A tryptophan lying on a helix gives this target site its character: a broad, flat, mostly greasy ring whose one polar group is an indole N-H. The target is an OmpA family protein from Fulvivirgaceae, and the chain below may be one domain of it. OmpA-like domains are best known for anchoring the bacterial outer membrane to the cell wall.

Target sequence: MTRSLLSTLLFITFLSAPAFSQETDSLIRKSIFFGGGSYYIDEYQSLELQDFILNVEKLENYEIVLFSHTDNIGGKEYNEWLSFMRSTAVQDKLIEIGIAEELMEIKNFGMNNPLYRNSSYKGRHMNRRVDVILVPIVF

The binder is a 90-residue minibinder that meets the site with two helices.

Starting design: MKKTTKELKREMTERFLKIVEPLIKEALANWKAAGGPKNPEATEKLEDMIESLQQAIVELEADGDNSELVQRLKAAVAELERQFNEQLAQ

Backbone model:
Amino acid sequence: MTRSLLSTLLFITFLSAPAFSQETDSLIRKSIFFGGGSYYIDEYQSLELQDFILNVEKLENYEIVLFSHTDNIGGKEYNEWLSFMRSTAVQDKLIEIGIAEELMEIKNFGMNNPLYRNSSYKGRHMNRRVDVILVPIVF
Amino acid sequence: MKKTTKELKREMTERFLKIVEPLIKEALANWKAAGGPKNPEATEKLEDMIESLQQAIVELEADGDNSELVQRLKAAVAELERQFNEQLAQ
């Protein structure tokens, strides 16, 4: 009896078991990182993204979610624009290799209330990314 | 008709540039009101704003956006940087 809404929901608590945490960490995903103020995807990461997506078996069985994160410098309007530009840059790369736009959804996390001290060097670096997450389509 | 990603990018960029332009024009006065060079936190925030906007303009130009709005923003950021550096040198 391994179908477990409990194990999925329990990753939210501090009491989650390591196996439960590893299950949520096993979602197929790839992070793309950016320089400050930048939405340029360097050639190395472009090739890694292409390799990542082309090695997914039966990609049509997934919804592709693009999660933008931001370092929150320059205020709300700047962060909204930059996170959108970053996500569309990733989306454009995936379209170039033949992925249908309809399979992709752009989402912004932390945009209105970033989790971290964006004034810190490490916090700004970790927040400058888009996560490409493959979510199985459920019928 | 649904807008293409290219059209959405243009609209989002235009909206951002129009919103940020007056903020750039008021940035120096706001920094001075916060204490100017005597306020390290406000100084760092203004430095970060200038650097971020300069990088965004570089990226927009690399994408081929040579619009009058982008050029106007570029000039405004350059003037802000010049005035900011003058105040720091005093």

The tryptophan is target Trp81. Along the same stretch lie target Glu77, Tyr78, Phe84, Met85 and Thr88, with Gln91, Asp92 and Glu101 further on. Two loops flank it: Gly36 to Tyr40, and Asp71 to Gly75. In the starting model, binder helix 1 runs over the helical surface, with Phe16 on Tyr78 and Trp81. Helix 2 covers Trp81 with Ala56 and Leu60 and reaches the first loop through Glu59.

Nothing here was measured at the bench: the structures are modelled, and each effect is judged by how a structure prediction model rates the interface. Whether any of these designs binds is unknown. Each trial is compared with the incumbent, the best design so far.

## Trial 1: p.Phe16Trp + p.Leu60Phe

Both changes enlarge side chains around target Trp81. Phe16, on helix 1, packs against Tyr78 and Trp81; Leu60, on helix 2, packs against Trp81 from the other side. The pair comes out far behind in the prediction, and the starting design remains the incumbent. The model no longer places the binder with confidence, so there are no new contacts to read. A likely reason is that two larger rings overfill the space around Trp81, though the shares of the two changes are unknown.

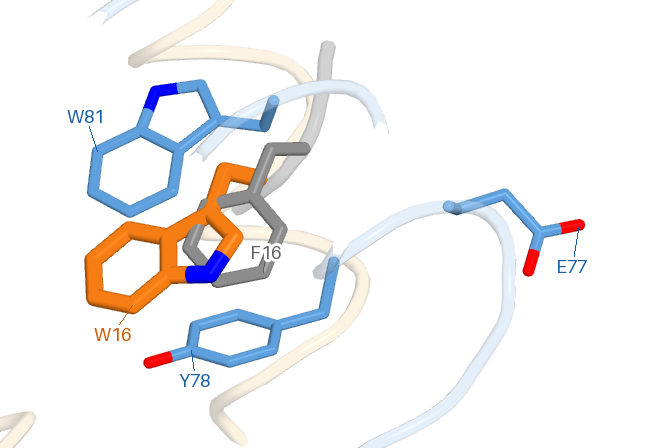
Binder p.Phe16Trp, old side chain in gray and new one in orange, beside target Glu77, Tyr78 and Trp81 in blue. Throughout, dashed lines are the polar contacts of just the one model drawn; the text follows the consensus of the predictions, so the two can differ.

## Trial 2: p.Ser52Asp

Ser52 sits on helix 2 and touches target Tyr78. The change gives it a negative charge. It ranks higher than the incumbent and replaces it. Asp52 now lies against Gly36 and Gly37 in the first loop. Elsewhere, Thr5 loses its hydrogen bond to Gln91 and Asp48 its contact with Ile73. A charged, polar side chain may simply suit the loop better than the tyrosine ring, but the contacts don't settle it.

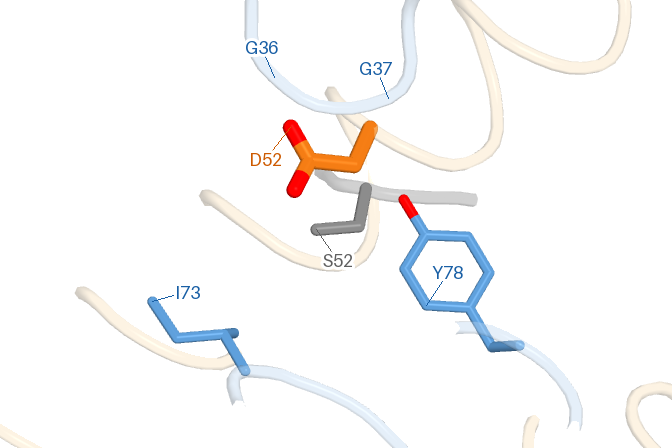
Binder p.Ser52Asp near target Gly36, Gly37, Ile73 and Tyr78.

## Trial 3: p.Asp52Asn + p.Gln55Arg

Asp52 touches Gly36 and Gly37; Gln55, one helical turn on, packs on Gly37 and Ser38. The first change removes a negative charge and the second adds a positive one. Together they are disfavored by the calculation, and the incumbent stays. Asn52 swings back to Tyr78, while Arg55 keeps the contacts of Gln55. Thr5 regains its hydrogen bond to Gln91, which evidently does not compensate. Loss of the charge at 52 may matter, but Arg55 could equally be to blame.

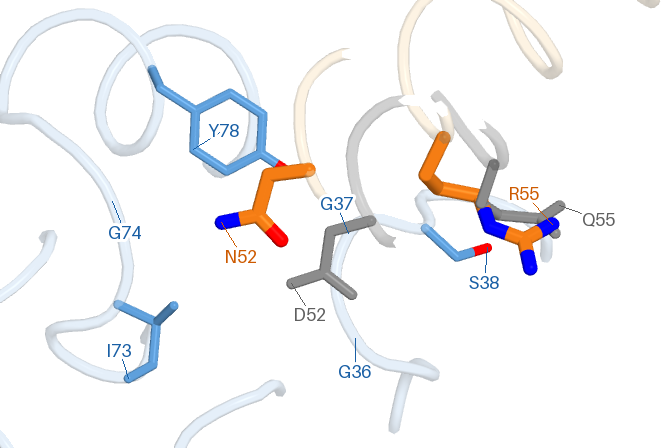
Binder p.Asp52Asn and p.Gln55Arg near target Gly36, Gly37, Ser38, Ile73, Gly74 and Tyr78.

## Trial 4: p.Lys9Gln

Lys9, on helix 1, rests on target Met85 in the incumbent. Glutamine is also polar and flexible but carries no charge. The change is predicted to be neutral and is not carried forward. Gln9 keeps Met85 and adds packing and a hydrogen bond with Thr88, while Asp48 gains a salt bridge with Arg124. The new hydrogen bond may roughly offset the lost positive charge.

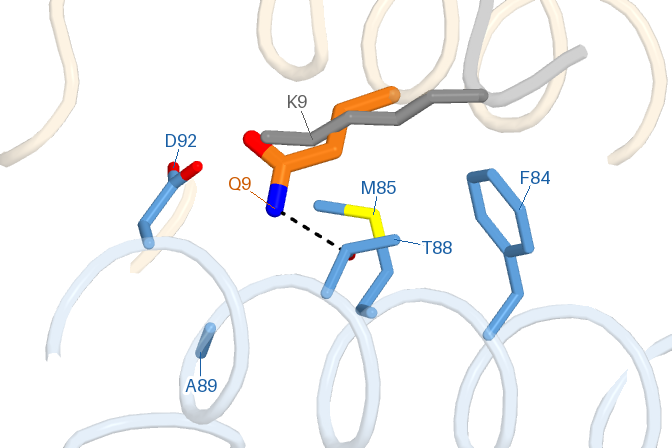
Binder p.Lys9Gln near target Phe84, Met85, Thr88, Ala89 and Asp92.

## Trial 5: p.Asp52Ser + p.Glu61Arg

Asp52 packs on Gly36 and Gly37. Glu61, also on helix 2, has no steady contact with the target. The pair is computed to be unfavorable, leaving the incumbent in place. The binder shifts on the target. Ser52 gathers contacts with Gly37, Tyr78 and Trp81, including a hydrogen bond to Tyr78, and Arg61 still touches nothing steadily. In exchange, Gln55 loses Gly37 and Ser38, and Glu59 loses its hydrogen bond to Ser38. The weakened grip on the first loop is a plausible cause, with neither change singled out.

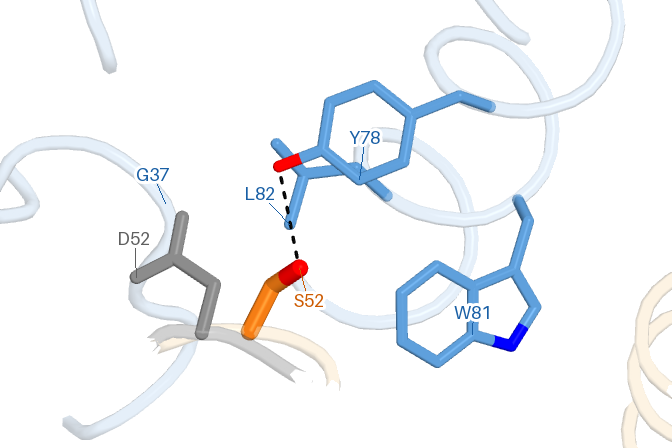
Binder p.Asp52Ser, with the old binder laid onto the new pose, near target Gly37, Tyr78, Trp81 and Leu82.

## Trial 6: p.Glu59Ile

Glu59 is the main polar anchor of helix 2. Its side chain hydrogen-bonds to Ser38 and to the backbone of Tyr39 and Tyr40, and its own backbone bonds to Tyr39. Isoleucine is greasy and cannot make the side-chain bonds. The change ranks lower, and the incumbent holds. Ile59 packs on Tyr39 and Trp81, the pose shifts, and Asp52 leaves the two glycines for Tyr78. The likely reason is that greasy contact does not repay the lost hydrogen bonds.

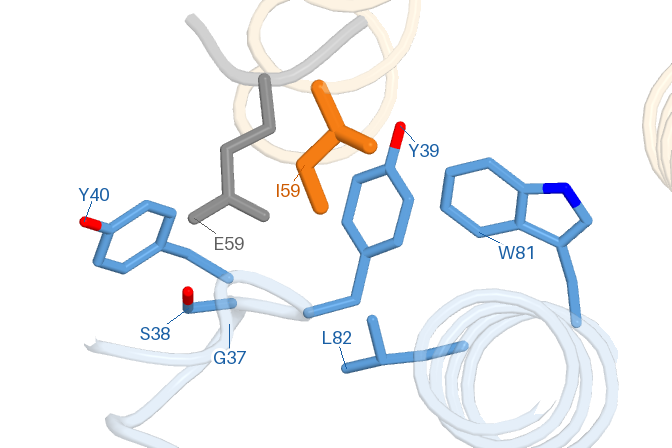
Binder p.Glu59Ile near target Gly37, Ser38, Tyr39, Tyr40, Trp81 and Leu82.

## Trial 7: p.Thr13Ser + p.Phe16Glu

Both positions face Trp81 from helix 1: Thr13 through a hydrogen bond, Phe16 by packing on it and on Tyr78. Serine keeps the hydroxyl; glutamate swaps a ring for a charge. The calculation strongly disfavors the pair, so the incumbent is unchanged. No trustworthy placement of the binder survives. A charge set against two aromatic rings is the more obvious suspect, although the changes were not tested apart.

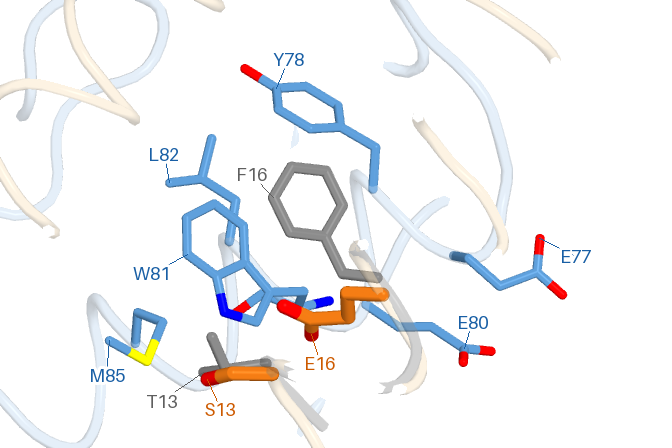
Binder p.Phe16Glu and p.Thr13Ser, laid onto the earlier design's pose, near target Glu77, Tyr78, Glu80, Trp81, Leu82 and Met85.

## Trial 8: p.Leu23Glu + p.Ala56Val

Leu23, on helix 1, makes no steady contact, while Ala56, on helix 2, packs on Trp81. One change brings in a charge, the other a slightly larger greasy side chain. The pair comes out far ahead in the prediction and becomes the incumbent. Glu23 reaches Gly75 and hydrogen-bonds to the backbone of Glu77. Val56 packs on Gly37, Tyr78 and Trp81, with a backbone-to-backbone hydrogen bond to Gly37. Lys45 also gains Ile73. Both new side chains probably help, but the gain belongs to the pair.

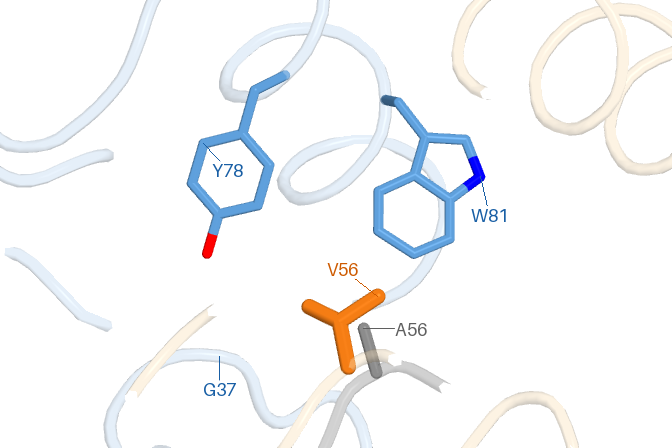
Binder p.Ala56Val near target Gly37, Tyr78 and Trp81.

## Trial 9: p.Thr5Ile

Thr5, near the start of helix 1, packs on target Thr88 and hydrogen-bonds to Gln91 and Glu101. Isoleucine is larger and has no hydroxyl. The prediction barely separates this design from the incumbent, which is kept. Ile5 still packs on Thr88, but both hydrogen bonds are gone. Added greasy surface may balance them, which would suggest that they contribute little.

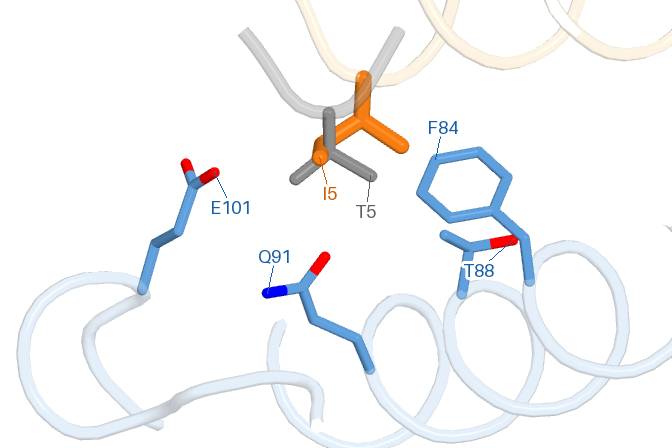
Binder p.Thr5Ile near target Phe84, Thr88, Gln91 and Glu101.

## Trial 10: p.Thr5Ile + p.Met49Phe

The change at Thr5 returns, with its two hydrogen bonds again at stake, now beside one at Met49, a helix 2 residue that packs on Ile73. The pair is favored by the calculation and becomes the incumbent. Phe49 covers Ile73, Gly74 and Tyr78; Ile5 touches Thr88, Gln91 and Glu101. Glu23 adds contact with Glu77 and a hydrogen bond to the backbone of Tyr78, though Met12 loses Trp81. Since p.Thr5Ile alone was neutral on this same background, the gain points to Phe49, or to the two together. An aromatic ring offers the second loop and Tyr78 more greasy surface.

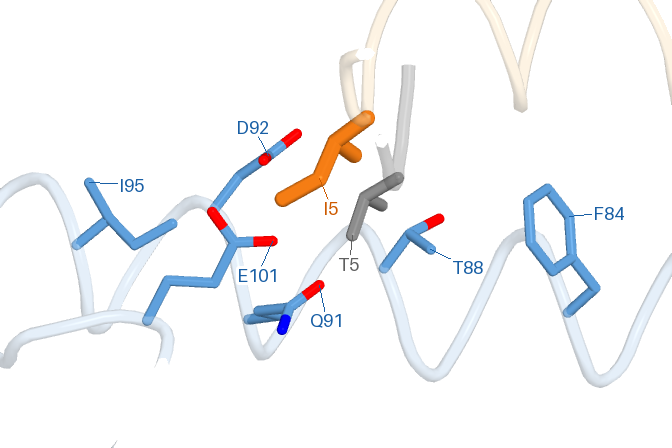
Binder p.Thr5Ile near target Phe84, Thr88, Gln91, Asp92, Ile95 and Glu101.

## Trial 11: p.Leu60Pro

Leu60 packs on Trp81 from within helix 2. The change is predicted to be strongly deleterious, and the incumbent stays. Pro60 has no steady contact with the target; Thr13 no longer packs on Trp81, and Glu23 loses its contacts with Glu77. Proline fits poorly inside a helix, so the damage probably goes beyond one lost side chain.

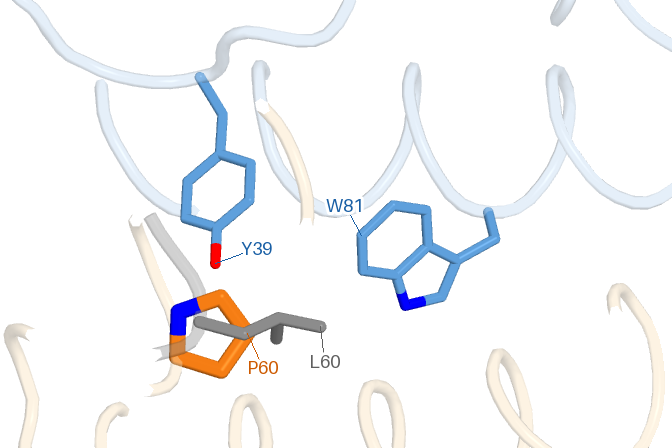
Binder p.Leu60Pro near target Tyr39 and Trp81.

## Trial 12: p.Glu44Gln + p.Phe49Asn

Glu44, on helix 2, forms a salt bridge with target Arg124, and Phe49 covers Ile73, Gly74 and Tyr78. The changes remove a charge and a ring. The pair ranks far lower than the incumbent, which is retained. Neither new side chain keeps a steady contact, and Glu23 loses Gly75 and Glu77. Small, polar asparagine is a poor substitute for a ring on a greasy patch, but the lost salt bridge may contribute.

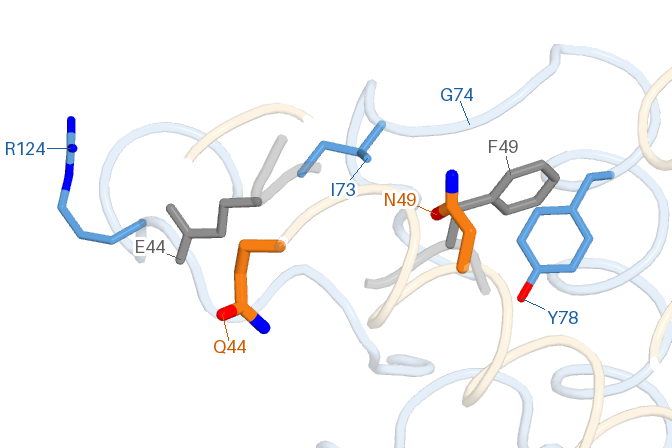
Binder p.Phe49Asn and p.Glu44Gln near target Ile73, Gly74, Tyr78 and Arg124.

## Trial 13: p.Phe16Tyr + p.Glu23Tyr

Phe16 packs on Tyr78 and Trp81. Glu23 packs on Gly75 and Glu77 and hydrogen-bonds to the backbone of Glu77 and Tyr78. Both become tyrosine. The result falls far behind in the prediction, and the incumbent survives. The binder again has no reliable placement. The extra hydroxyl at 16 may sit badly among greasy neighbors, and the charge at 23 is lost; the trial cannot divide the blame.

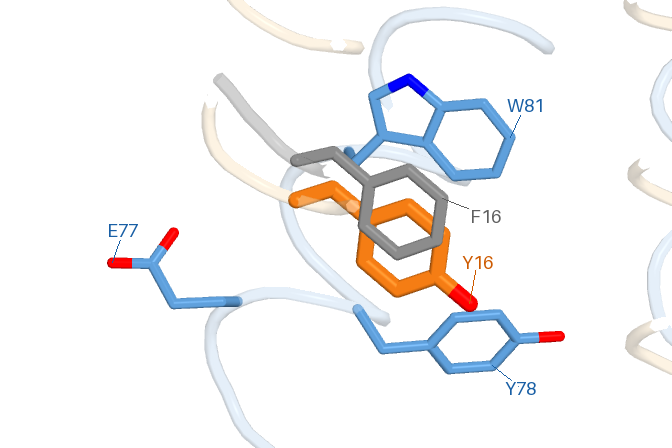
Binder p.Phe16Tyr near target Glu77, Tyr78 and Trp81.

## Trial 14: p.Thr13Leu

Thr13 both packs on Trp81 and hydrogen-bonds to it. Leucine is bulkier and purely greasy. The change is predicted to be deleterious, so the incumbent is kept. Leu13 has only marginal contact with Trp81, and Lys9 loses Thr88, while Val20 gains Tyr78. The missing hydrogen bond is the likeliest reason.

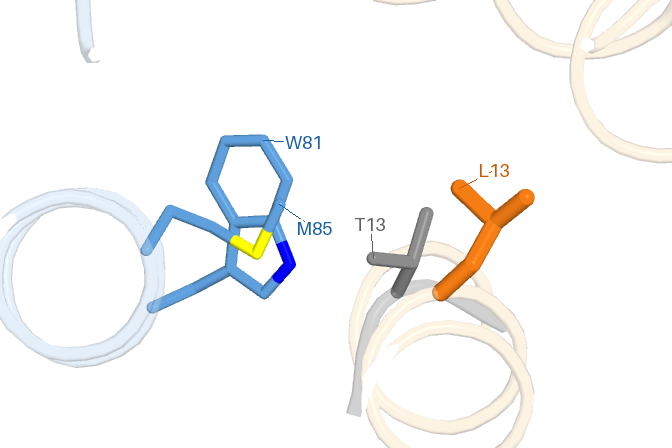
Binder p.Thr13Leu near target Trp81 and Met85.

## Trial 15: p.Lys9Ser + p.Glu23Pro

Lys9 now packs on Phe84, Met85 and Thr88 and forms a salt bridge with Asp92. Glu23 holds Gly75 and the Glu77 and Tyr78 backbone. The pair is computed to be highly unfavorable; the incumbent remains. Ser9 keeps only Met85, Pro23 touches nothing steadily, and Phe49 loses Tyr78. Lost charges at both positions, and a proline in helix 1, could each contribute.

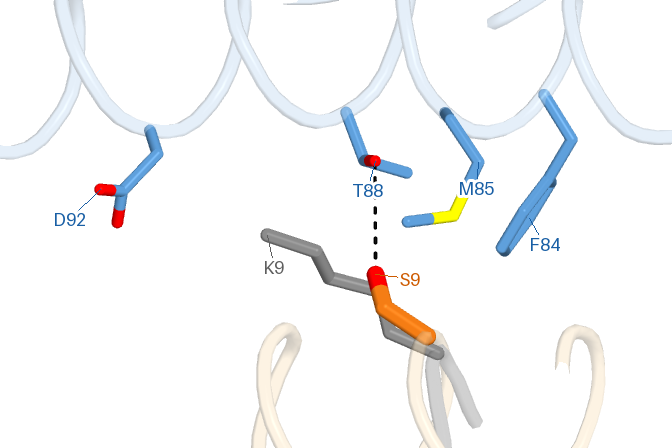
Binder p.Lys9Ser near target Phe84, Met85, Thr88 and Asp92.

## Trial 16: p.Glu44Gly + p.Glu59Asn

Glu44 pairs with Arg124. Glu59 hydrogen-bonds to Ser38 and to the backbone of Tyr39 and Tyr40. The pair is predicted to be neutral and is not adopted. Gly44 loses the salt bridge, but Asn59 keeps hydrogen bonds to Ser38 and the Tyr39 backbone, and Leu60, Ala62 and Asp63 add contacts with the tyrosines. Asparagine, still polar, apparently can do much of glutamate's work here.

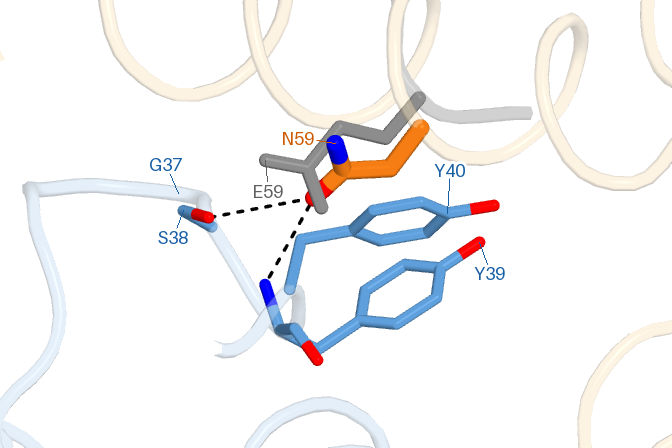
Binder p.Glu59Asn near target Gly37, Ser38, Tyr39 and Tyr40.

## Trial 17: p.Lys45Glu + p.Phe49Trp

Lys45 packs on Ile73, next to Phe49 on Ile73, Gly74 and Tyr78. One change reverses a charge; the other enlarges a ring. The pair comes out behind the incumbent, which stays. Yet both new side chains keep the listed contacts, and Met12 even gains Trp81. The contacts therefore don't explain the drop.

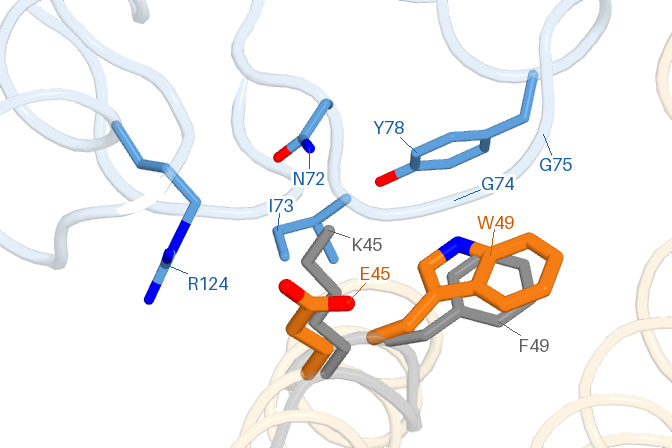
Binder p.Phe49Trp and p.Lys45Glu near target Asn72, Ile73, Gly74, Gly75, Tyr78 and Arg124.

## Trial 18: p.Met12Ala + p.Glu23Leu

Met12 packs on Phe84, and Glu23 holds Gly75 and the backbone of Glu77 and Tyr78. Both changes leave uncharged, greasy side chains. The calculation disfavors them together, and the incumbent stands. Ala12 still reaches Phe84; Leu23 keeps Glu77 but loses Gly75 and the hydrogen bonds. Those lost bonds are a reasonable explanation, though the smaller residue at 12 may add to it.

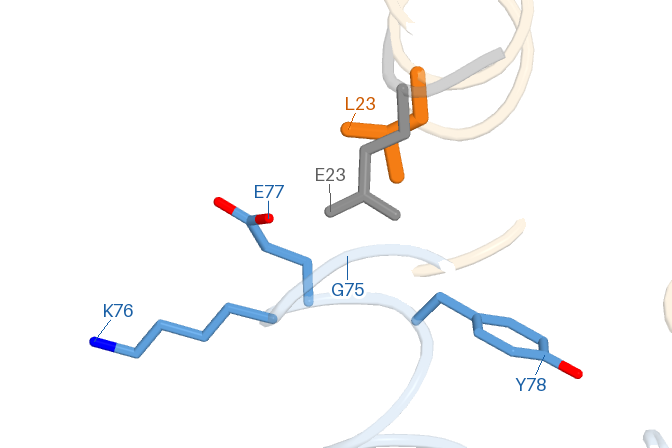
Binder p.Glu23Leu near target Gly75, Lys76, Glu77 and Tyr78.

## Trial 19: p.Glu23Val + p.Phe49Tyr

Glu23 and Phe49 hold neighboring parts of the target, around Gly75 to Tyr78 and Ile73 to Tyr78. The pair is predicted to be deleterious, and the incumbent is not displaced. Val23 has no steady contact, and Tyr49 keeps Ile73 and Gly74 but not Tyr78. Valine cannot replace glutamate's hydrogen bonds, while the effect of the added hydroxyl at 49 remains unisolated.

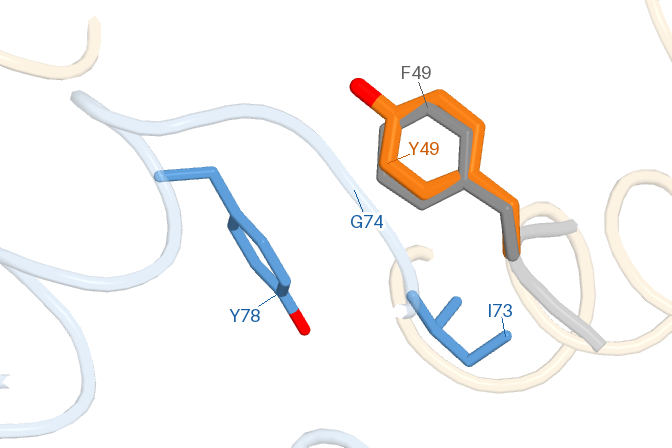
Binder p.Phe49Tyr near target Ile73, Gly74 and Tyr78.

## The final design

The overall best is the design from trial 10, computed to be far more favorable than the start. It carries p.Thr5Ile, p.Leu23Glu, p.Met49Phe, p.Ser52Asp and p.Ala56Val.

Final design: MKKTIKELKREMTERFLKIVEPEIKEALANWKAAGGPKNPEATEKLEDFIEDLQQVIVELEADGDNSELVQRLKAAVAELERQFNEQLAQ

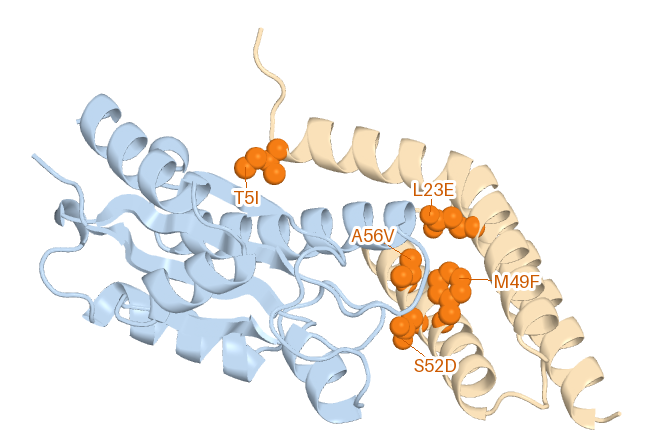
The whole final complex, target in pale blue and binder in pale orange, with the side chains that differ from the start as orange spheres.

## What this target wants from a binder

The predictions favor a greasy core around target Tyr78 and Trp81, bordered by polar contacts. At binder position 16 they favor phenylalanine: tryptophan, tyrosine and glutamate all fall far behind, though always with a partner change. Position 60 favors leucine, and proline alone is heavily penalized. Position 13 favors threonine over leucine, consistent with its hydrogen bond to Trp81. Valine at 56 looks good, but was tried only alongside Glu23.

Near the second loop, position 49 favors phenylalanine. Asparagine, tryptophan and tyrosine all rank lower, again in pairs. Position 23 favors glutamate, which reaches the target backbone; every replacement tried there ranks lower, none of them alone.

On the first loop, position 59 wants a polar side chain able to hydrogen-bond. Isoleucine alone is unfavorable, while asparagine is tolerated beside Gly44. Aspartate at 52 beats serine in a direct comparison, even though it sits near the like-charged target Asp71, so the reason remains open.

Some positions are forgiving: 5 accepts threonine or isoleucine, and 9 accepted glutamine in an earlier incumbent. What the predictions advise against is proline within the helices, a charge facing the aromatic pair, and greasy side chains where a hydrogen bond holds the loop.